Mutating an antibody Fv against a Deinococcus DUF559 domain-containing protein

Target, the DUF559 domain-containing protein: MTPEEALLWRHLRGKKLGVSFRRQEPMGRYVADFVCYEQSLVIELDGSQHLNSEADRQRDADMAEHGFETLRFWNHEIRNNLSGVLERIQQTLEARGEL

Starting Fv, each chain numbered sequentially: VH: EVQLVESGGGLVQPGGSLRLSCAASGFTFSSYLMNWVRQAPGKGLEWVGEIDYPDVDYTTHYAESVKGRFTISRDDSKNSLYLQMNSLKTEDTAVYYCARLHDLFGPGDSPEYLFHPWGQGTTVTVSS VL: DIVMTQTPLSLSVTPGQPASISCKSSQSLTVIGSRSGLNWVLQKPGQSPQRLIYEASNRASGVPDRFSGSGSGTDFTLKISRVEAEDVGVYYCMQDLSLPTFGQGTKLEIK

Here is the predicted structure of the unmutated complex.
Amino acid sequence: MTPEEALLWRHLRGKKLGVSFRRQEPMGRYVADFVCYEQSLVIELDGSQHLNSEADRQRDADMAEHGFETLRFWNHEIRNNLSGVLERIQQTLEARGEL
Amino acid sequence: EVQLVESGGGLVQPGGSLRLSCAASGFTFSSYLMNWVRQAPGKGLEWVGEIDYPDVDYTTHYAESVKGRFTISRDDSKNSLYLQMNSLKTEDTAVYYCARLHDLFGPGDSPEYLFHPWGQGTTVTVSS
Amino acid sequence: DIVMTQTPLSLSVTPGQPASISCKSSQSLTVIGSRSGLNWVLQKPGQSPQRLIYEASNRASGVPDRFSGSGSGTDFTLKISRVEAEDVGVYYCMQDLSLPTFGQGTKLEIK
Repeated sequence: MTPEEALLWRHLRGKKLGVSFRRQEPMGRYVADFVCYEQSLVIELDGSQHLNSEADRQRDADMAEHGFETLRFWNHEIRNNLSGVLERIQQTLEARGEL
Repeated sequence: EVQLVESGGGLVQPGGSLRLSCAASGFTFSSYLMNWVRQAPGKGLEWVGEIDYPDVDYTTHYAESVKGRFTISRDDSKNSLYLQMNSLKTEDTAVYYCARLHDLFGPGDSPEYLFHPWGQGTTVTVSS
Repeated sequence: DIVMTQTPLSLSVTPGQPASISCKSSQSLTVIGSRSGLNWVLQKPGQSPQRLIYEASNRASGVPDRFSGSGSGTDFTLKISRVEAEDVGVYYCMQDLSLPTFGQGTKLEIK
């Protein structure tokens, strides 16, 4: 688990945002960094060396076919604006819960 | 009763090594992220580093001033936290505290998370 | 790292008078809604630090109600409504949203 994943997990674990998350969750051929099954939300963290790739688009499309939305954050966003990351996650969870 | 007791401080020459220990009691040690904080003589508090719990593989983070020289570890079976300090410098001279700093929690969390114990500290002096 | 800036760094107060300490962070400390990862810590002379306030405004167990915290986002304040002799020491703000960082400290003394 990367240092940034550990930082985010502190705020996701224990239903701190009102829903359950799992980390390092096998989902078909993929392993999700974090997933909330209740609201069908996947969260992925990418390092600065991460290349934008067709694989990311395919992975997100595969998740969307099964009703999951994917939020992606750079690791530097976790380090430099964790409050904003948490706000985006919370807003997404709230919007999905209203569906 | 919640307690943290540091030990292992002493006098060491620059370039030397020292290992600090922190004995925990009165709470479920393995459920908490643990921290080292230091205070140089006449100065303020400085966070040194932290170690997470087992479900995140005991991930560690360090202040830039100690990264690469200090290593934090824990032994949950002994309720113990450790700080291995290598390549010590005179500016590492301080009282070192172990502490439980993080307590952000969700609804229904256990009352024990409301306690944020600090130990009494152990003194490290790095001098020629 | 999140930089925490305290003002003033030193404060001399007549017993019974109020005191106020400001803390600013380099980025927002909001966690959930109005909750903030901001703490106030007191170190009395010759003692280990102790927590006074957590989540910006909640008093820790055993802390007198003359201590109050307020603020959100990047701006926070600790107030002591009537300073007593036992309140002497150094007050630190500390954030625990991310990797913990402390303000420089504010030394409170009695005139």

All structures here are computer models, and every effect on binding is predicted from them, not measured.

Light-chain Ser28 grazes target Ser83, while light-chain Leu97 rests against target Leu82 and Ser83 and makes a backbone hydrogen bond to His11. Is binding likely to be reinforced by Ser28Tyr + Leu97Val?

Prediction: No, likely greatly undermined. No reliable complex emerges, and either mutation could be responsible. The starting Fv remains the template, the best design so far.

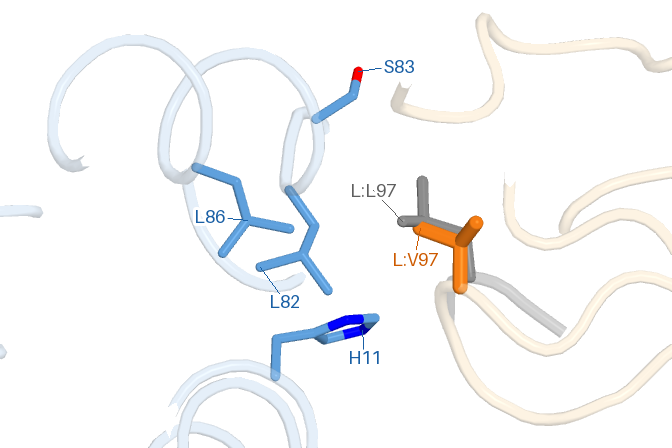
Light-chain Leu97Val, old side chain gray and new orange, with target His11, Leu82 and Ser83 in blue. Here and below, any dashes link polar atoms that lie close in one sampled model; the text follows the consensus of the predictions, so the two can differ.

Heavy-chain Tyr53 and Asp55 lack steady target contacts. Does Tyr53His + Asp55Glu hold the target more firmly than the template does?

Prediction: No, about as firmly. His53 meets target Arg13 and Glu55 makes a backbone hydrogen bond to target Arg23, but these apparently add little.

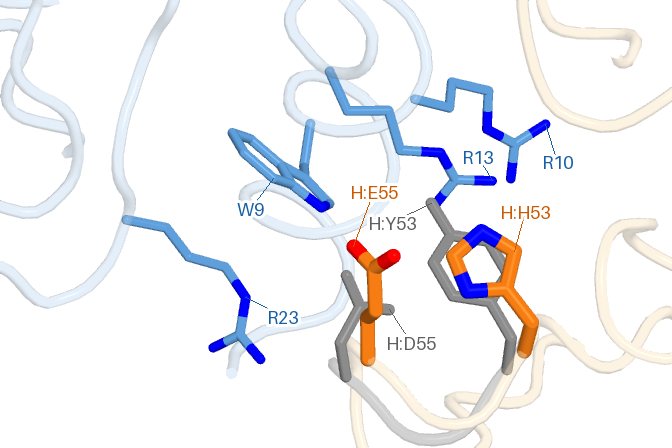
Heavy-chain Tyr53His + Asp55Glu with target Arg13 and Arg23.

Heavy-chain Ser31 and Val56 have no consistent partners, whereas light-chain Leu97 contacts target His11, Leu82 and Ser83. Is heavy-chain Ser31Glu + Val56Met + light-chain Leu97Ser deleterious to binding?

Prediction: Yes, severely, with no dependable binding position. Replacing Leu97 again accompanies a large loss, suggesting that its nonpolar packing matters.

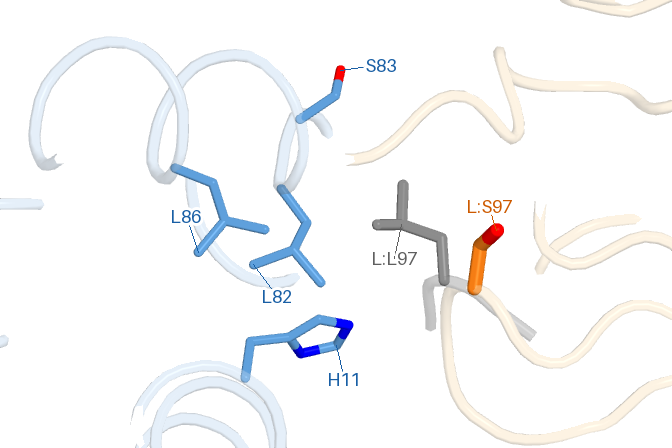
Light-chain Leu97Ser with target His11, Leu82 and Ser83.

Does heavy-chain Tyr53His alone, replacing a tyrosine without steady contacts, render the antibody less effective at binding?

Prediction: No, about equally effective. The histidine only brushes target Arg13 and, being mostly uncharged, probably offers it little attraction.

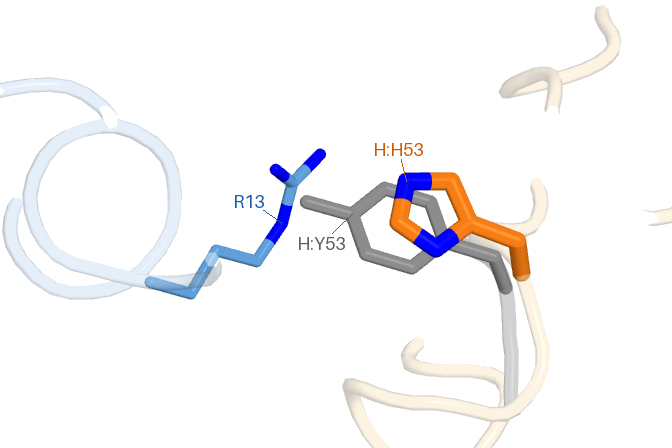
Heavy-chain Tyr53His with target Arg13, the old binder overlaid on the new pose.

Heavy-chain Tyr53 and Tyr113 make no lasting contacts, and light-chain Val31 grazes target Leu86. Is the interaction likely to be reinforced by heavy-chain Tyr53Asp + Tyr113Glu + light-chain Val31Ile?

Prediction: Yes, likely reinforced, and this design becomes the template. Asp53, in CDR-H2, forms a salt bridge with target Arg13, Ile31 brushes target His11 and Leu86, and Glu113 finds no steady partner. The charge pair is a plausible cause, though no mutation is isolated.

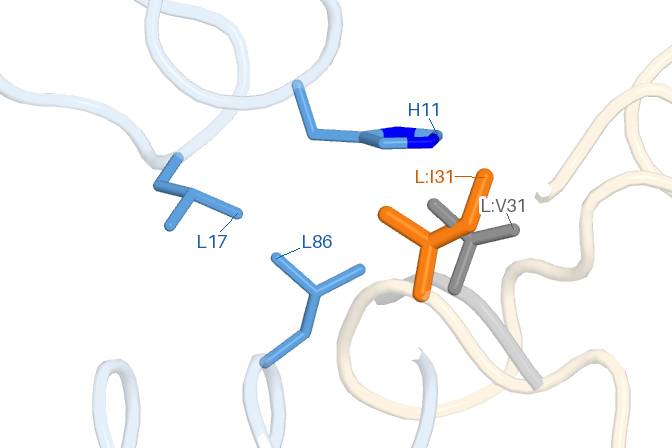
Light-chain Val31Ile with target His11, Leu17 and Leu86.

Heavy-chain Leu104, in CDR-H3, lightly touches target Arg13, Gly14 and Lys16. Does Leu104Pro leave the target bound more firmly?

Prediction: No, far less firmly. Pro104 has no steady contact. Heavy-chain Asp103 gains a salt bridge to target Lys16, while CDR-H2 trades contacts with target Met1 and Arg23 for packing against Arg13. Losing leucine may reshape the loop and shift the fit.

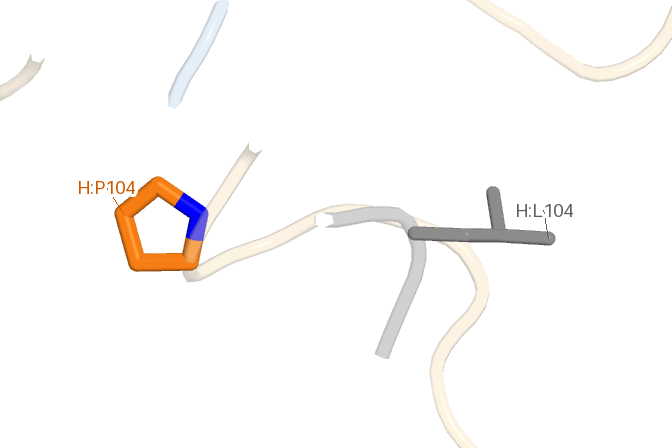
Heavy-chain Leu104Pro, the old binder overlaid on the new pose, with no target residue close enough to draw.

Heavy-chain Asp103 makes a backbone hydrogen bond to target Lys16. Is Asp103Ser deleterious to binding?

Prediction: No, it is neutral. That bond disappears, but gains elsewhere may compensate, including a salt bridge from heavy-chain Asp52 to target Arg10. The template keeps Asp103.

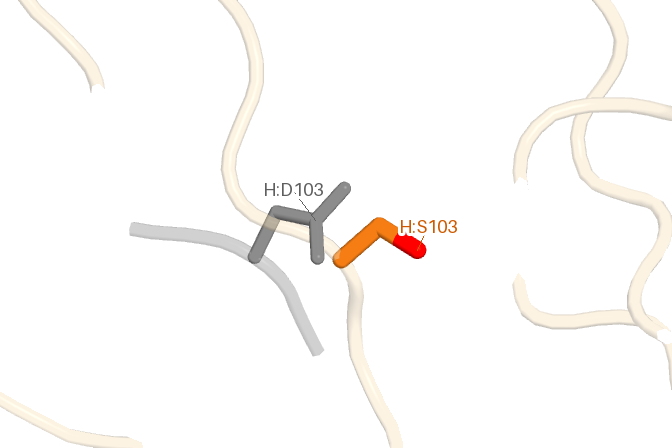
Heavy-chain Asp103Ser, the old binder overlaid on the new pose, with no target residue in drawing range.

Heavy-chain Phe105 lies against target Gly14, and light-chain Leu97 engages target His11 and Leu82. Does Phe105Ile + Leu97Ile make binding less effective?

Prediction: Yes, far less effective, with no credible complex. Isoleucine is also nonpolar, so leucine's shape may matter at position 97, although Phe105Ile could contribute.

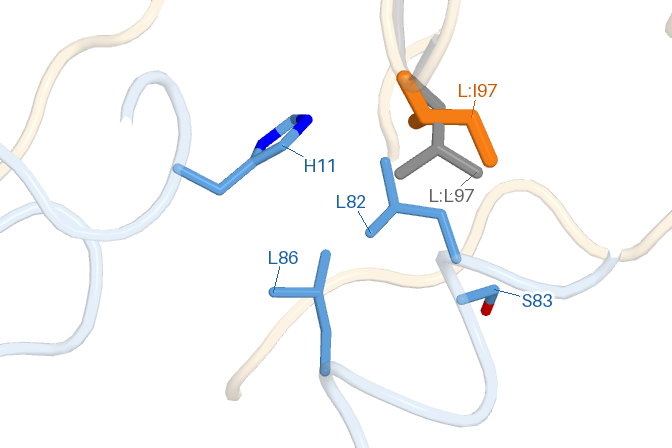
Light-chain Leu97Ile, overlaid on the earlier pose, with target His11 and Leu82.

Light-chain Leu29 skims target Ser83, next to where light-chain Leu97 meets target Leu82. Is Leu29Glu + Leu97Asn likely to reinforce the interaction?

Prediction: No, it is likely greatly undermined. The bound arrangement is uncertain, but two polar replacements probably suit this partly nonpolar patch poorly.

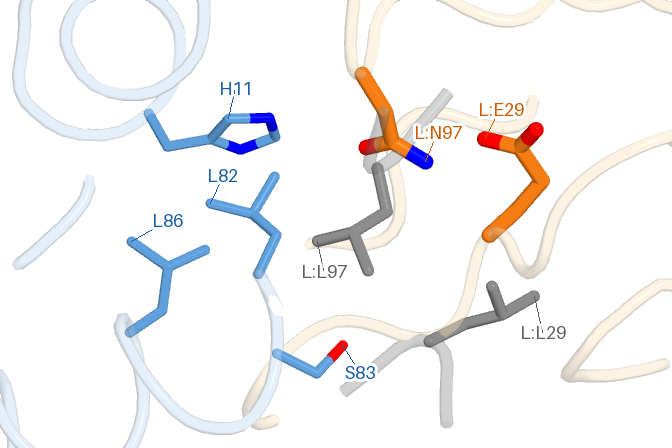
Light-chain Leu29Glu + Leu97Asn with target Leu82, Ser83 and Leu86.

Heavy-chain Leu104 sits at the edge of target Arg13, Gly14 and Lys16. Does Leu104Glu give a firmer hold than the template has?

Prediction: No, a far weaker one. No convincing complex forms despite the nearby positive charges. Leucine's sparse contacts do not explain so large a loss.

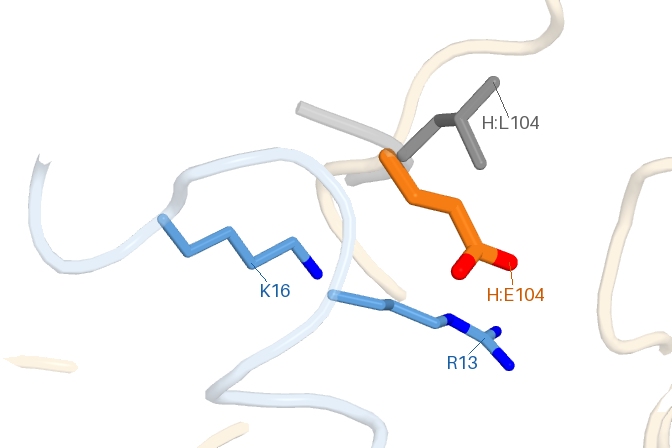
Heavy-chain Leu104Glu, overlaid on the earlier pose, with target Arg13 and Lys16.

Heavy-chain Leu33 grazes target Arg10 and Arg13, heavy-chain His102 grazes Arg10, and heavy-chain Leu104 skims target Arg13, Gly14 and Lys16. Is Leu33Glu + His102Tyr + Leu104Asp deleterious to binding?

Prediction: Yes, deleterious. Asp104 forms salt bridges with Arg13 and Lys16, Tyr102 hydrogen-bonds to Arg10, and Glu33 brushes Arg13, yet packing against target Arg23 and Gln90 is lost elsewhere. The new bonds may not repay that loss and the cost of stripping water from charges.

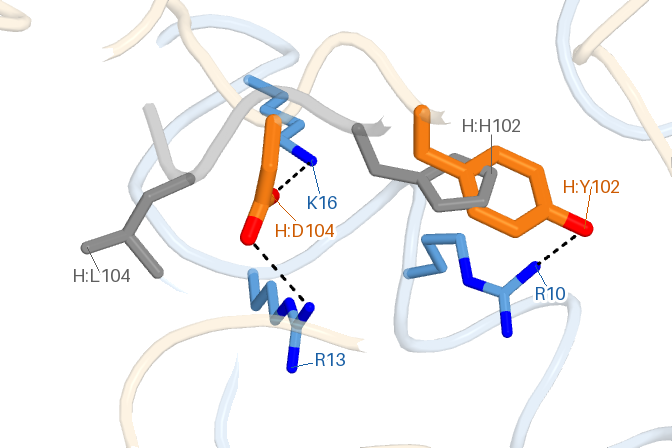
Heavy-chain His102Tyr + Leu104Asp with target Arg10, Arg13 and Lys16.

Heavy-chain Phe105 rests on target Gly14. Does Phe105Leu render the antibody a less effective binder?

Prediction: No, about equally effective. Leu105 just reaches target Lys16, and light-chain Ile32 loses its packing against target Gln90. The aromatic ring seems dispensable, but the template is unchanged.

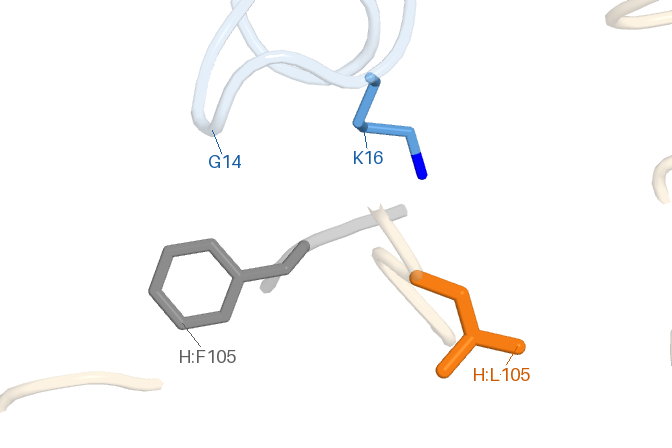
Heavy-chain Phe105Leu with target Gly14 and Lys16.

Light-chain Ile32 presses against target Leu17 and Gln90, and heavy-chain Phe105 against target Gly14. Is binding likely to be reinforced by heavy-chain Phe105Leu + light-chain Ile32Gly?

Prediction: Yes, likely reinforced, and both mutations enter the template. The new residues touch the target only lightly, but light-chain Ile31 gains a backbone hydrogen bond to Gln90. Since Phe105Leu alone is neutral, glycine probably makes the difference, perhaps by letting CDR-L1 settle closer.

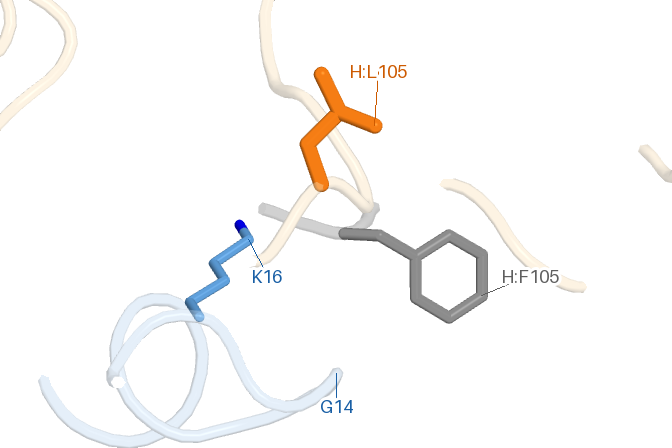
Heavy-chain Phe105Leu beside target Gly14 and Lys16.

Light-chain Ile31 now bonds to target Gln90, which light-chain Gly32 grazes. Does Ile31Val + Gly32Ile leave the target held more firmly?

Prediction: No, less firmly. Ile32 regains target Leu17 and Val31 brushes target His11 and Leu86, but the bond to Gln90 disappears. That backbone contact appears worth more than the restored packing.

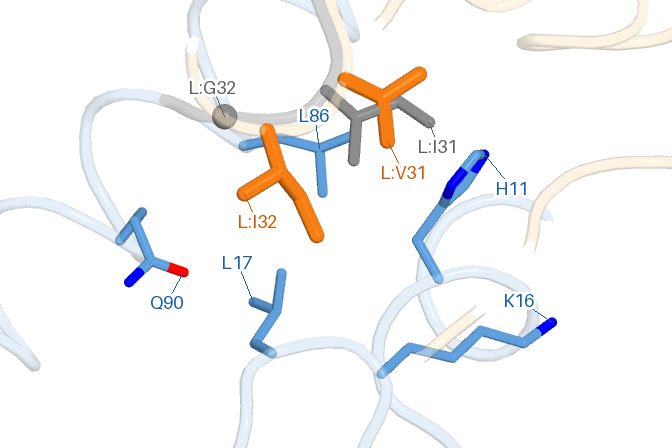
Light-chain Ile31Val + Gly32Ile with target Leu17, Leu86 and Gln90.

Light-chain Gly32 skims target Gln90, light-chain Leu97 contacts target His11, Leu82 and Ser83, and light-chain Leu99 leans on target Leu7. Is Gly32Ile + Leu97Ala + Leu99Ser deleterious to binding?

Prediction: Yes, severely, with no reliable bound arrangement. Shortening both CDR-L3 leucines probably removes nonpolar packing, and losing glycine may add to the cost.

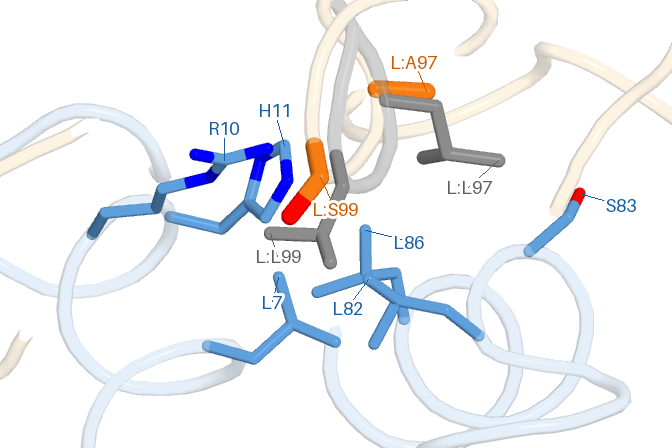
Light-chain Leu97Ala + Leu99Ser, overlaid on the earlier pose, with target Leu7, His11 and Leu82.

Heavy-chain Val56 nestles against target Met1, Trp9 and Arg23. Does Val56Ala make the antibody less effective at binding?

Prediction: No, more effective, and the mutation is kept. Ala56 only brushes those residues and target Arg13. However, heavy-chain Asp55 now packs against and hydrogen-bonds to Trp9, and heavy-chain Asp57 forms a salt bridge with Arg23. The smaller side chain may give its neighbours room to engage.

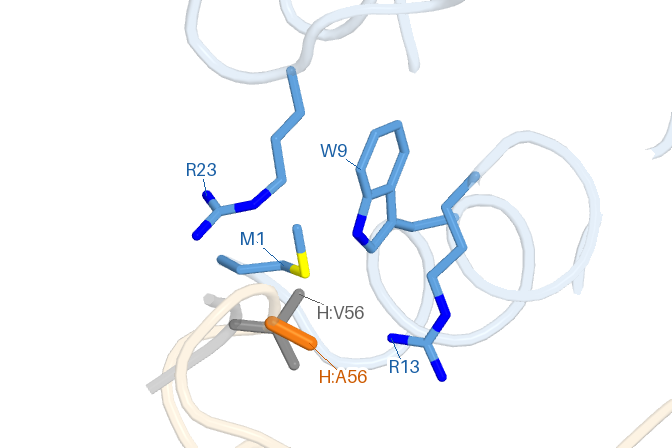
Heavy-chain Val56Ala with target Met1, Trp9, Arg13 and Arg23.

The best design overall carries heavy-chain Tyr53Asp + Val56Ala + Phe105Leu + Tyr113Glu and light-chain Val31Ile + Ile32Gly, and is predicted to bind far better than the starting Fv: VH: EVQLVESGGGLVQPGGSLRLSCAASGFTFSSYLMNWVRQAPGKGLEWVGEIDDPDADYTTHYAESVKGRFTISRDDSKNSLYLQMNSLKTEDTAVYYCARLHDLLGPGDSPEELFHPWGQGTTVTVSS VL: DIVMTQTPLSLSVTPGQPASISCKSSQSLTIGGSRSGLNWVLQKPGQSPQRLIYEASNRASGVPDRFSGSGSGTDFTLKISRVEAEDVGVYYCMQDLSLPTFGQGTKLEIK

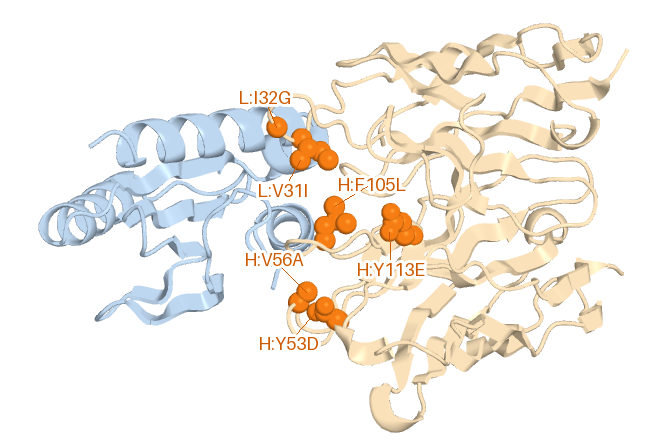
The final complex, target pale blue and binder pale orange, with side chains that differ from the start as orange spheres.

Against this target, the predictions favor an acidic CDR-H2 facing its arginines: heavy-chain Glu50 pairs with target Arg10, Asp52 and Asp53 with Arg13, and Asp57 with Arg23. They also favor leucines at light-chain 97 and 99, against target Leu82 and Leu7, and CDR-L1 hydrogen bonds to target Ser83 and Gln90. Small residues at heavy-chain 56 and light-chain 32 appear to help their neighbours bond.

The predictions disfavor replacing light-chain Leu97, although every such design also carries other mutations. They likewise disfavor proline or an acidic residue in place of heavy-chain Leu104, which finally rests against target Lys16, so a nearby positive charge is not reason enough to add a negative one.